The starting design was a 120-residue nanobody, modelled against the helices and adjoining loops of a helix-turn-helix domain-containing protein from Micromonosporaceae.

Target sequence: MTTTTTEPPRLVRVEEAARLLNVGRSLAYELVRTGRLRSLKLGNRRLIPREAIEEMIAALTDEQGSH

Starting nanobody: DVQLVESGGGLVQPGGSLRLSCAASGDISRMTQLGWYRQAPGKQRELVATIGSTGTTNYADSVKGRFTISRDNAKNTVYLQMNSLRPEDTAVYYCNAFRILGADSADDYWGQGTLVTVSS

Folding the sequences together gives this model.
Amino acid sequence: MTTTTTEPPRLVRVEEAARLLNVGRSLAYELVRTGRLRSLKLGNRRLIPREAIEEMIAALTDEQGSH
Amino acid sequence: DVQLVESGGGLVQPGGSLRLSCAASGDISRMTQLGWYRQAPGKQRELVATIGSTGTTNYADSVKGRFTISRDNAKNTVYLQMNSLRPEDTAVYYCNAFRILGADSADDYWGQGTLVTVSS
Repeated sequence: MTTTTTEPPRLVRVEEAARLLNVGRSLAYELVRTGRLRSLKLGNRRLIPREAIEEMIAALTDEQGSH
Repeated sequence: DVQLVESGGGLVQPGGSLRLSCAASGDISRMTQLGWYRQAPGKQRELVATIGSTGTTNYADSVKGRFTISRDNAKNTVYLQMNSLRPEDTAVYYCNAFRILGADSADDYWGQGTLVTVSS
């Protein structure tokens, strides 16, 4: 076993967040703009922490049939 | 259909505390997010706090460490504990329940709001 644990990419662009969440571009931008999908500015770019995406995916999976 | 009713707002001195409650008439246990937003006069509505279905919370930078969002699914209620209040926290606070239904579709429910005034 030679693989070191690597932290996942921490920040992604809104288009990649939309793809990962399987939502349309307009909904993804609305989620970011309204703060429902947390984001940060790094210079002039708006980026989404991967943790925020994973939390939302978990929330979507949970509401569909878990508890 | 979900209806949300906020309560707990009022006049408070700087440094004081308030606890807002949001009672829902419908089931909120399956919402993607529940949250609190606020709108000061002449300003856009802004995020204060969210809580996801798994219990994960998120806060606006301006309120981190001072405000705490929580939920009680059994009582169908969302809370916002506001401590160390400042005059800039003065706003109408709105409860929000949000559910993603599909790629381009979401349910978005809002309460009527409760006024919080922080003034000497």

Residues are numbered sequentially along each chain, not by an antibody scheme. All structures and effects on binding described here came from computation, not experiment.

CDR1 lay near target Glu63, and CDR2 followed the helix carrying target Glu55 and Ala59. CDR3 covered target Val23, Leu31 and Leu60, while framework residues Tyr37 and Leu47 met target Thr34 and Gly35. The nanobody's Gln33, Asn96, Phe98 and Asp108 gathered around target Arg36. Each round made a swap in the parent, the best nanobody so far, and only improvements were carried forward.

Round 1 tried N96D in CDR3, where Asn96 hydrogen-bonded to target Arg36. Predicted binding was essentially unchanged, and the parent stayed. Aspartate formed a salt bridge with the arginine, but the cost of removing water from a charged group may have offset the attraction.

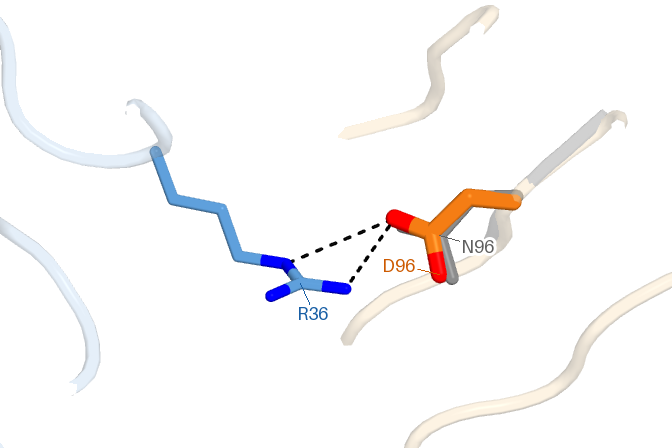
N96D beside target Arg36, with the old side chain gray, the new one orange and the target blue. In every panel, a dashed line is a polar contact in that particular model; the text counts only contacts that most of the models share.

Round 2, D108E, lengthened the CDR3 acid that formed a salt bridge with target Arg36. The variant ranked worse. It could not be placed reliably on the target; possibly the extra methylene moved the carboxylate out of position.

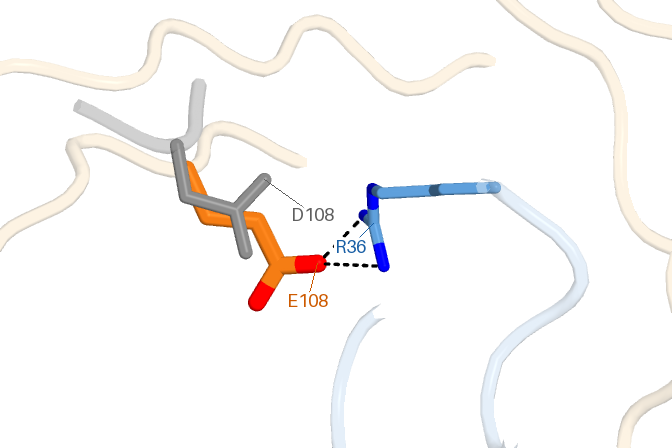
D108E with target Arg36.

In round 3, M31T replaced a CDR1 methionine that only grazed target Glu63. Predicted binding was reduced, and the binding geometry became uncertain. So marginal a contact did not explain the loss, although methionine may have supported the loop's shape.

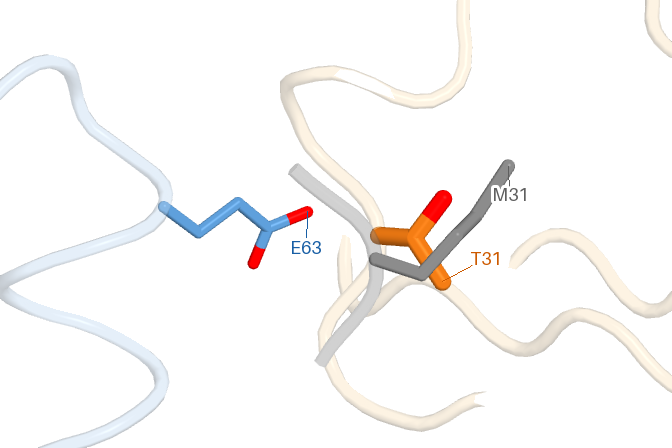
M31T near target Glu63.

Round 4 introduced I100T in CDR3, where Ile100 rested against target Leu31 and Leu60. The swap was computed to be strongly unfavorable. No dependable model of the complex emerged, but a smaller side chain bearing a hydroxyl was probably a poor partner for the leucines.

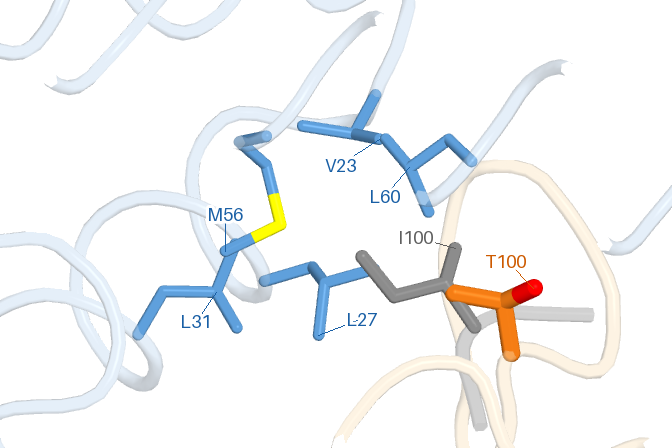
I100T among target Val23, Leu27, Leu31, Met56 and Leu60.

Round 5, S29E, put an acid in place of a CDR1 serine that had no lasting contact with the target. The variant ranked about level with the parent. Glutamate found no regular partner either, which probably explained why the added charge mattered so little.

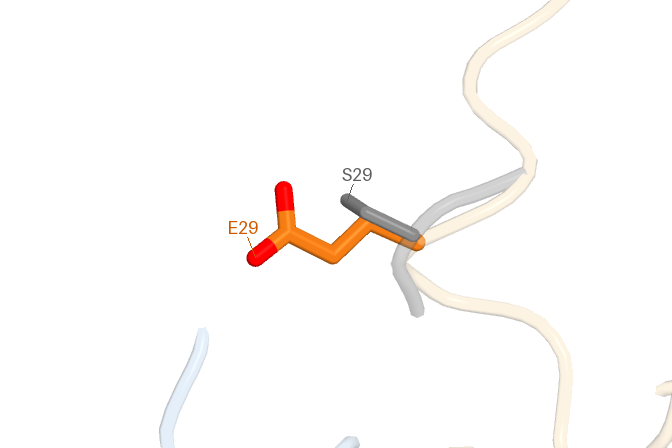
S29E, with no target residue close enough to be drawn.

Round 6 returned to Ile100 and its contacts with target Leu31 and Leu60, this time with I100V. The result was a poorer predicted binder. Valine still touched Leu60 but no longer reached Leu31. Valine and threonine are similar in size, and threonine had fared worse, so both the reach and the nonpolar character of isoleucine seemed to count.

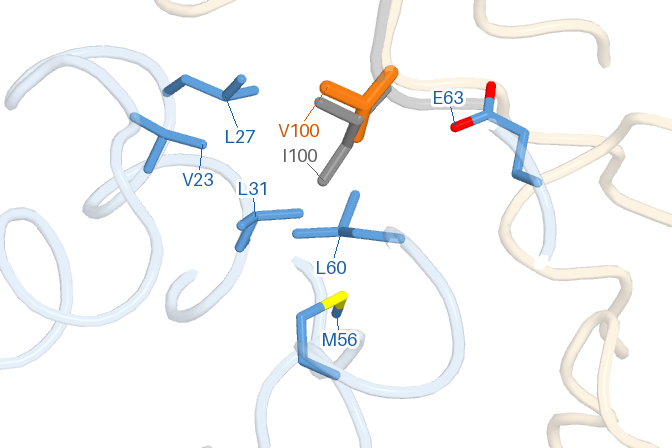
I100V with target Val23, Leu27, Leu31, Met56, Leu60 and Glu63.

In round 7, Q33I replaced the CDR1 glutamine that lay against target Arg36 and hydrogen-bonded to its backbone. Predicted binding was improved, and this variant became the parent. Isoleucine gave up the hydrogen bond, stayed against Arg36 and also reached target Met56. A branched hydrocarbon probably suited the methionine and the aliphatic stem of the arginine better than a polar amide did.

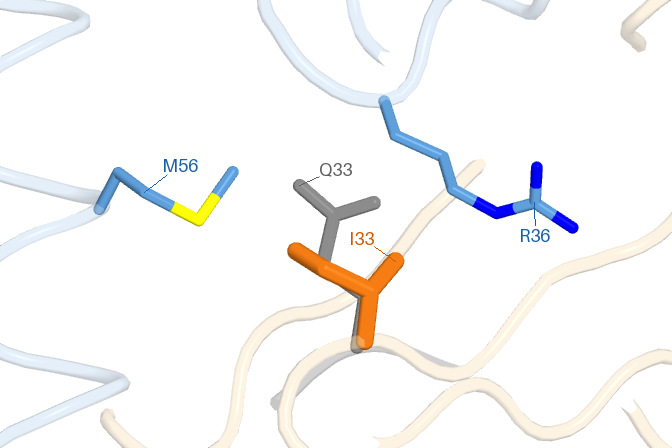
Q33I beside target Arg36 and Met56.

Round 8 made F98L in CDR3, where the parent's phenyl ring contacted target Leu27, Leu31 and Arg36. The swap was computed to be unfavorable. Leucine retained only Arg36. Elsewhere, the nanobody's Asn58 lost touch with target Arg38, and its Arg99 lost a salt bridge to target Glu63. The broad ring apparently spanned a surface that leucine could not, and may have helped set the angle of the whole nanobody.

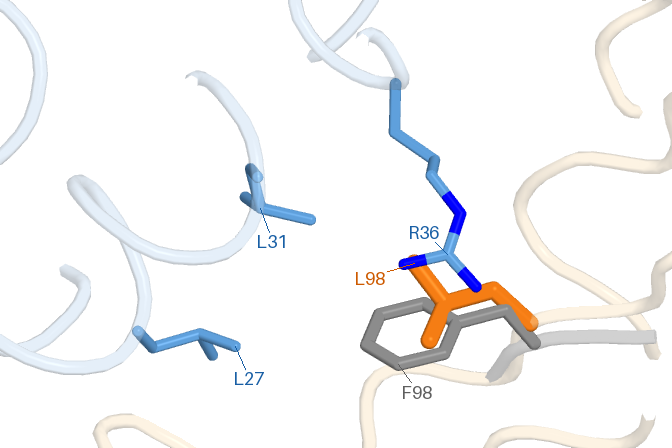
F98L with target Leu27, Leu31 and Arg36.

Round 9 tested T32V in CDR1. Thr32 sat against target Leu60 and hydrogen-bonded to target Glu63. The variant ranked far worse, and its position on the target was unresolved. Valine has nearly the shape of threonine, with a methyl in place of the hydroxyl, so the hydroxyl seemed important in this parent, whether for the bond to Glu63 or for the loop's conformation.

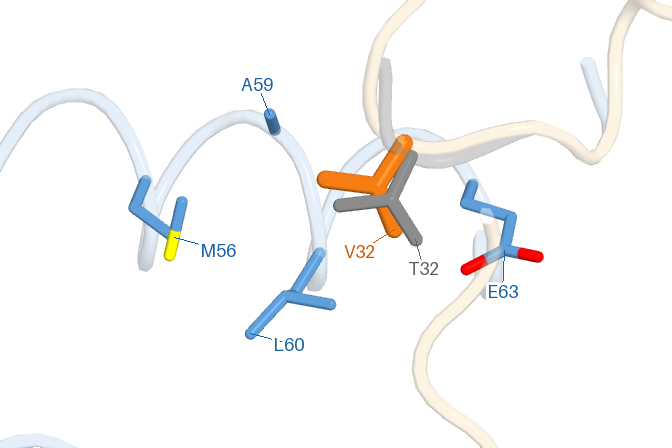
T32V near target Met56, Ala59, Leu60 and Glu63.

Round 10 made the same chemical exchange in CDR2 with T54V, at a threonine touching target Ala58 and Asp62. Predicted binding was reduced. Valine kept Ala58 but lost Asp62, and a new hydrogen bond from the nanobody's Asn58 to the backbone of target Gly35 did not make up the difference. A hydroxyl was probably a better neighbor for the aspartate than a methyl.

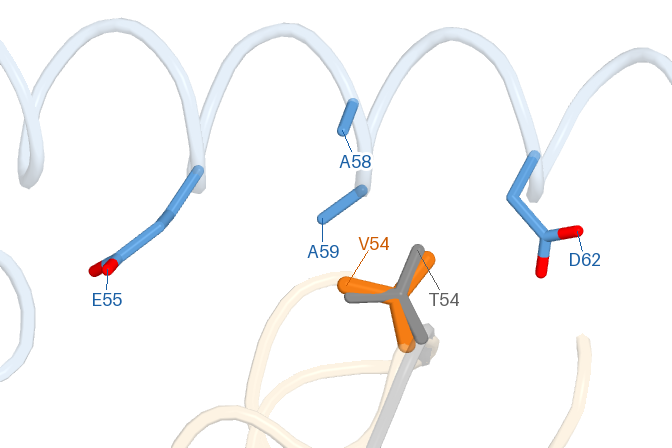
T54V alongside target Glu55, Ala58, Ala59 and Asp62.

In round 11, N58H changed the CDR2 asparagine that leaned on target Arg38. The swap was computed to be roughly neutral and was not kept. Histidine met the same arginine, suggesting that either polar side chain could supply this contact.

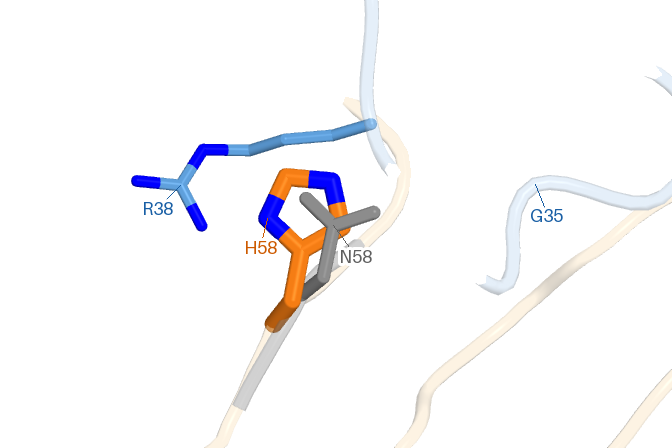
N58H with target Gly35 and Arg38.

Round 12, T50Y, placed an aromatic ring at a CDR2 position where threonine just brushed target Gly35. This gave a much poorer predicted binder, with no trustworthy placement on the target. There may have been too little room for tyrosine so near the target's loop.

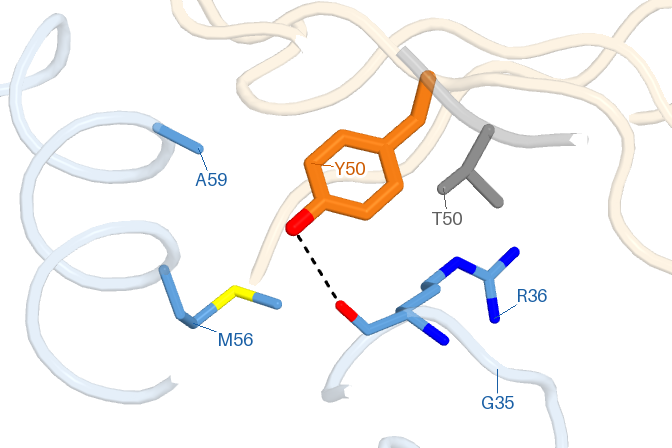
T50Y near target Gly35, Arg36, Met56 and Ala59.

Round 13 tried S53R in CDR2, where serine hydrogen-bonded to the backbone of target Ala59. The variant ranked better and became the parent, now carrying Q33I/S53R. Arginine hydrogen-bonded to the backbones of both target Ala59 and Asp62 and lay against both residues, although the nanobody's Thr32 lost its bond to target Glu63. A long, positive side chain with several hydrogen-bond donors plausibly suited this acidic end of the helix.

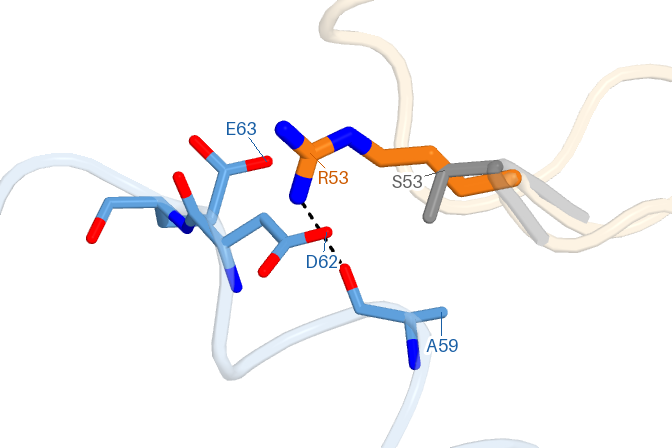
S53R beside target Ala59, Asp62 and Glu63.

Round 14 repeated I100T in the new parent, whose Ile100 still contacted target Leu31 and Leu60. Predicted binding was again sharply reduced, and the complex could not be modelled with confidence. The gains in CDR1 and CDR2 had apparently not relieved the need for a hydrophobic residue here.

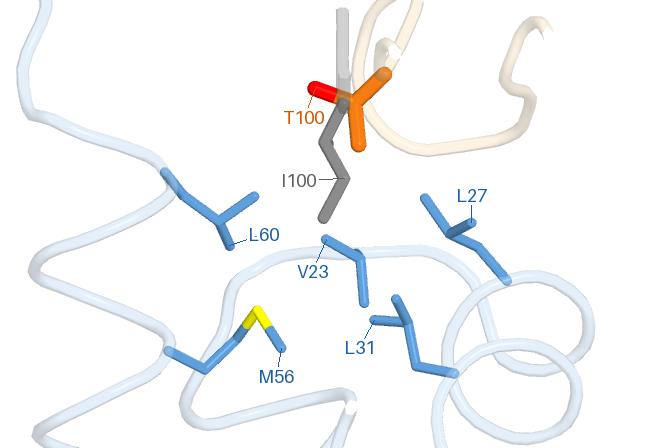
I100T with target Val23, Leu27, Leu31, Met56 and Leu60.

In round 15, G52F added a large side chain at a CDR2 glycine that made no consistent target contact. The swap was computed to be favorable, making Q33I/G52F/S53R the parent. The ring lay across target Glu55, Met56 and Ala59, while neighboring Arg53 gave up its packing against target Ala59 and its hydrogen bond to the Asp62 backbone. Phenylalanine probably filled vacant space along the helix, burying enough surface to outweigh those losses.

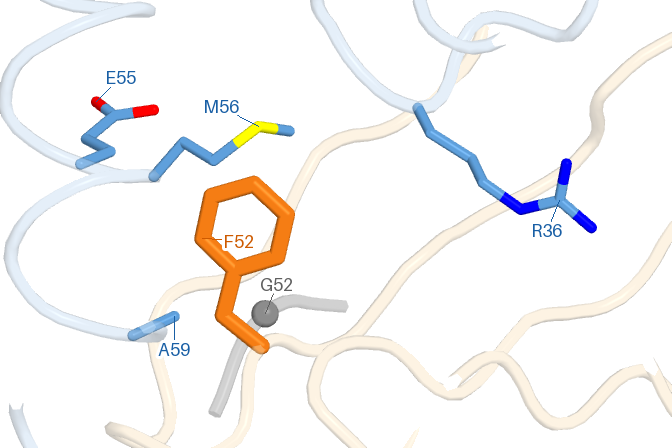
G52F with target Arg36, Glu55, Met56 and Ala59.

Round 16, T56S, removed a methyl from the CDR2 threonine resting on target Glu55. Predicted binding stayed about the same, and so the parent was retained. Serine kept the contact and added a hydrogen bond to Glu55, and the nanobody's Asn58 also bonded to that glutamate. These bonds may have been worth little more than the bonds to water they replaced.

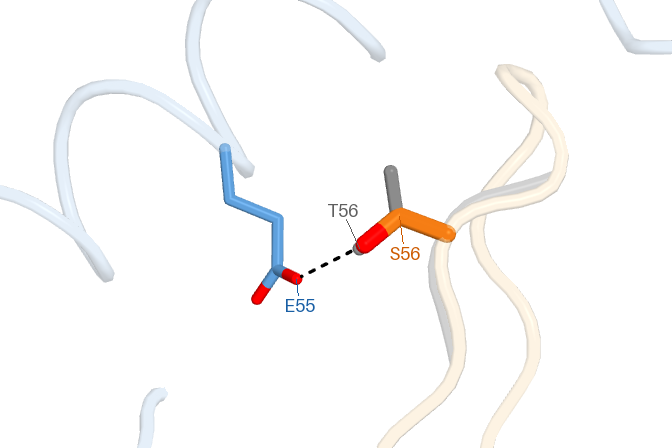
T56S beside target Glu55.

Round 17 revisited CDR1 with I33Y. In this parent, Ile33 contacted target Arg36. The variant was a far poorer predicted binder. Tyrosine still lay against Arg36, and the nanobody's Asn58 gained a hydrogen bond to target Glu55, so the contacts did not account for the drop. Being bulkier than either glutamine or isoleucine, tyrosine may have crowded the site.

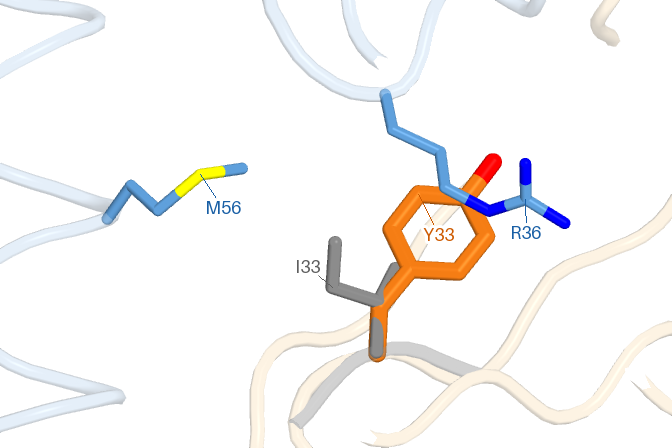
I33Y with target Arg36 and Met56.

In round 18, N96K replaced the CDR3 asparagine that hydrogen-bonded to target Arg36. It ranked far worse than the parent and yielded no reliable bound arrangement. Lysine would have brought a longer, positive side chain up to the arginine. Repulsion or crowding seemed likely, since the short asparagine and aspartate had both been tolerated.

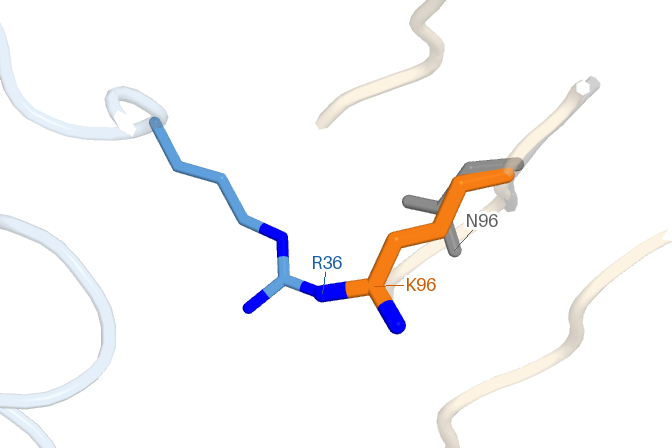
N96K beside target Arg36.

Round 19, F98Y, added a hydroxyl to the CDR3 ring that covered target Leu27, Leu31 and Arg36. Predicted binding was effectively unchanged, and phenylalanine stayed. Tyrosine kept Leu31 and Arg36 but not Leu27. Set beside the earlier leucine swap, this suggested that an aromatic ring spanning Leu31 and Arg36 was the important feature.

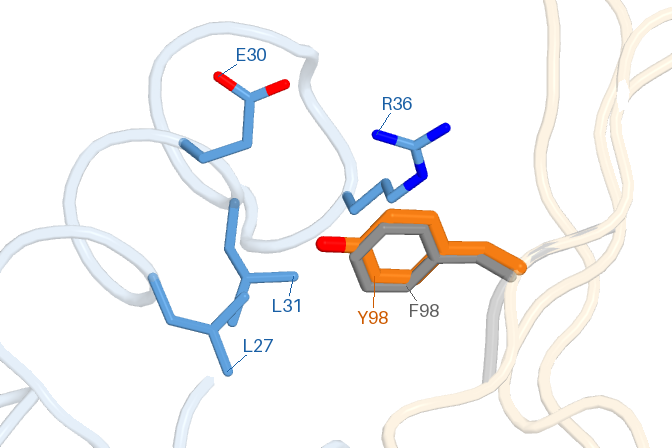
F98Y among target Leu27, Glu30, Leu31 and Arg36.

The best design overall was Q33I/G52F/S53R. It ranked far better than the starting nanobody, and its interface was predicted with moderate confidence. In the final model, Ile33 lay against target Arg36 and Phe52 covered target Glu55, Met56 and Ala59. Arg53 now formed a salt bridge with target Glu63, and Thr32 rested on target Ala59. The partners of those last two residues had shifted between models, so their exact contacts were less certain.

Final nanobody: DVQLVESGGGLVQPGGSLRLSCAASGDISRMTILGWYRQAPGKQRELVATIFRTGTTNYADSVKGRFTISRDNAKNTVYLQMNSLRPEDTAVYYCNAFRILGADSADDYWGQGTLVTVSS

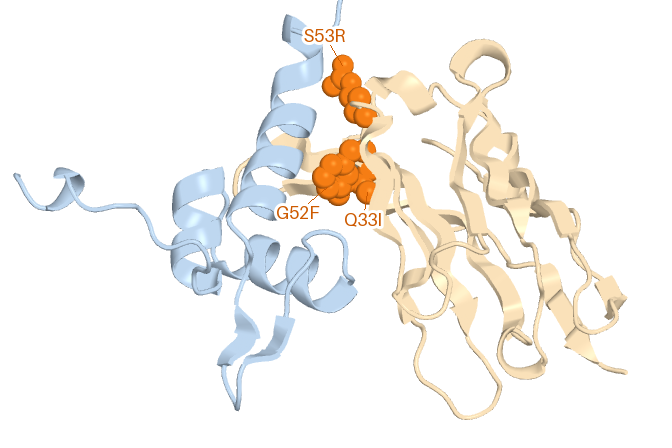
The whole final complex, with the target pale blue, the nanobody pale orange and the side chains that differ from the start as orange spheres.

Taken together, the predictions favored a binder that covered the target's nonpolar helical surfaces with closely fitting side chains. That meant isoleucine at binder position 100 against target Leu31 and Leu60, phenylalanine or tyrosine at 98 across target Leu31 and Arg36, and phenylalanine at 52 along target Glu55, Met56 and Ala59. Around target Arg36, they favored isoleucine at 33, asparagine or aspartate at 96, and aspartate at 108. Near the acidic helix end at target Asp62 and Glu63, they preferred arginine at 53 and threonine over valine at 32 and 54.

The predictions disfavored a smaller or polar residue at binder position 100, leucine at 98, lysine at 96, a longer acid at 108, tyrosine at 33 or 50, and threonine in place of the binder's Met31. Positions 29, 56 and 58 accepted the polar swaps tried without benefit. An extra hydrogen bond or salt bridge did not by itself ensure better predicted binding, whereas each retained swap, when introduced, brought its side chain against more of the target.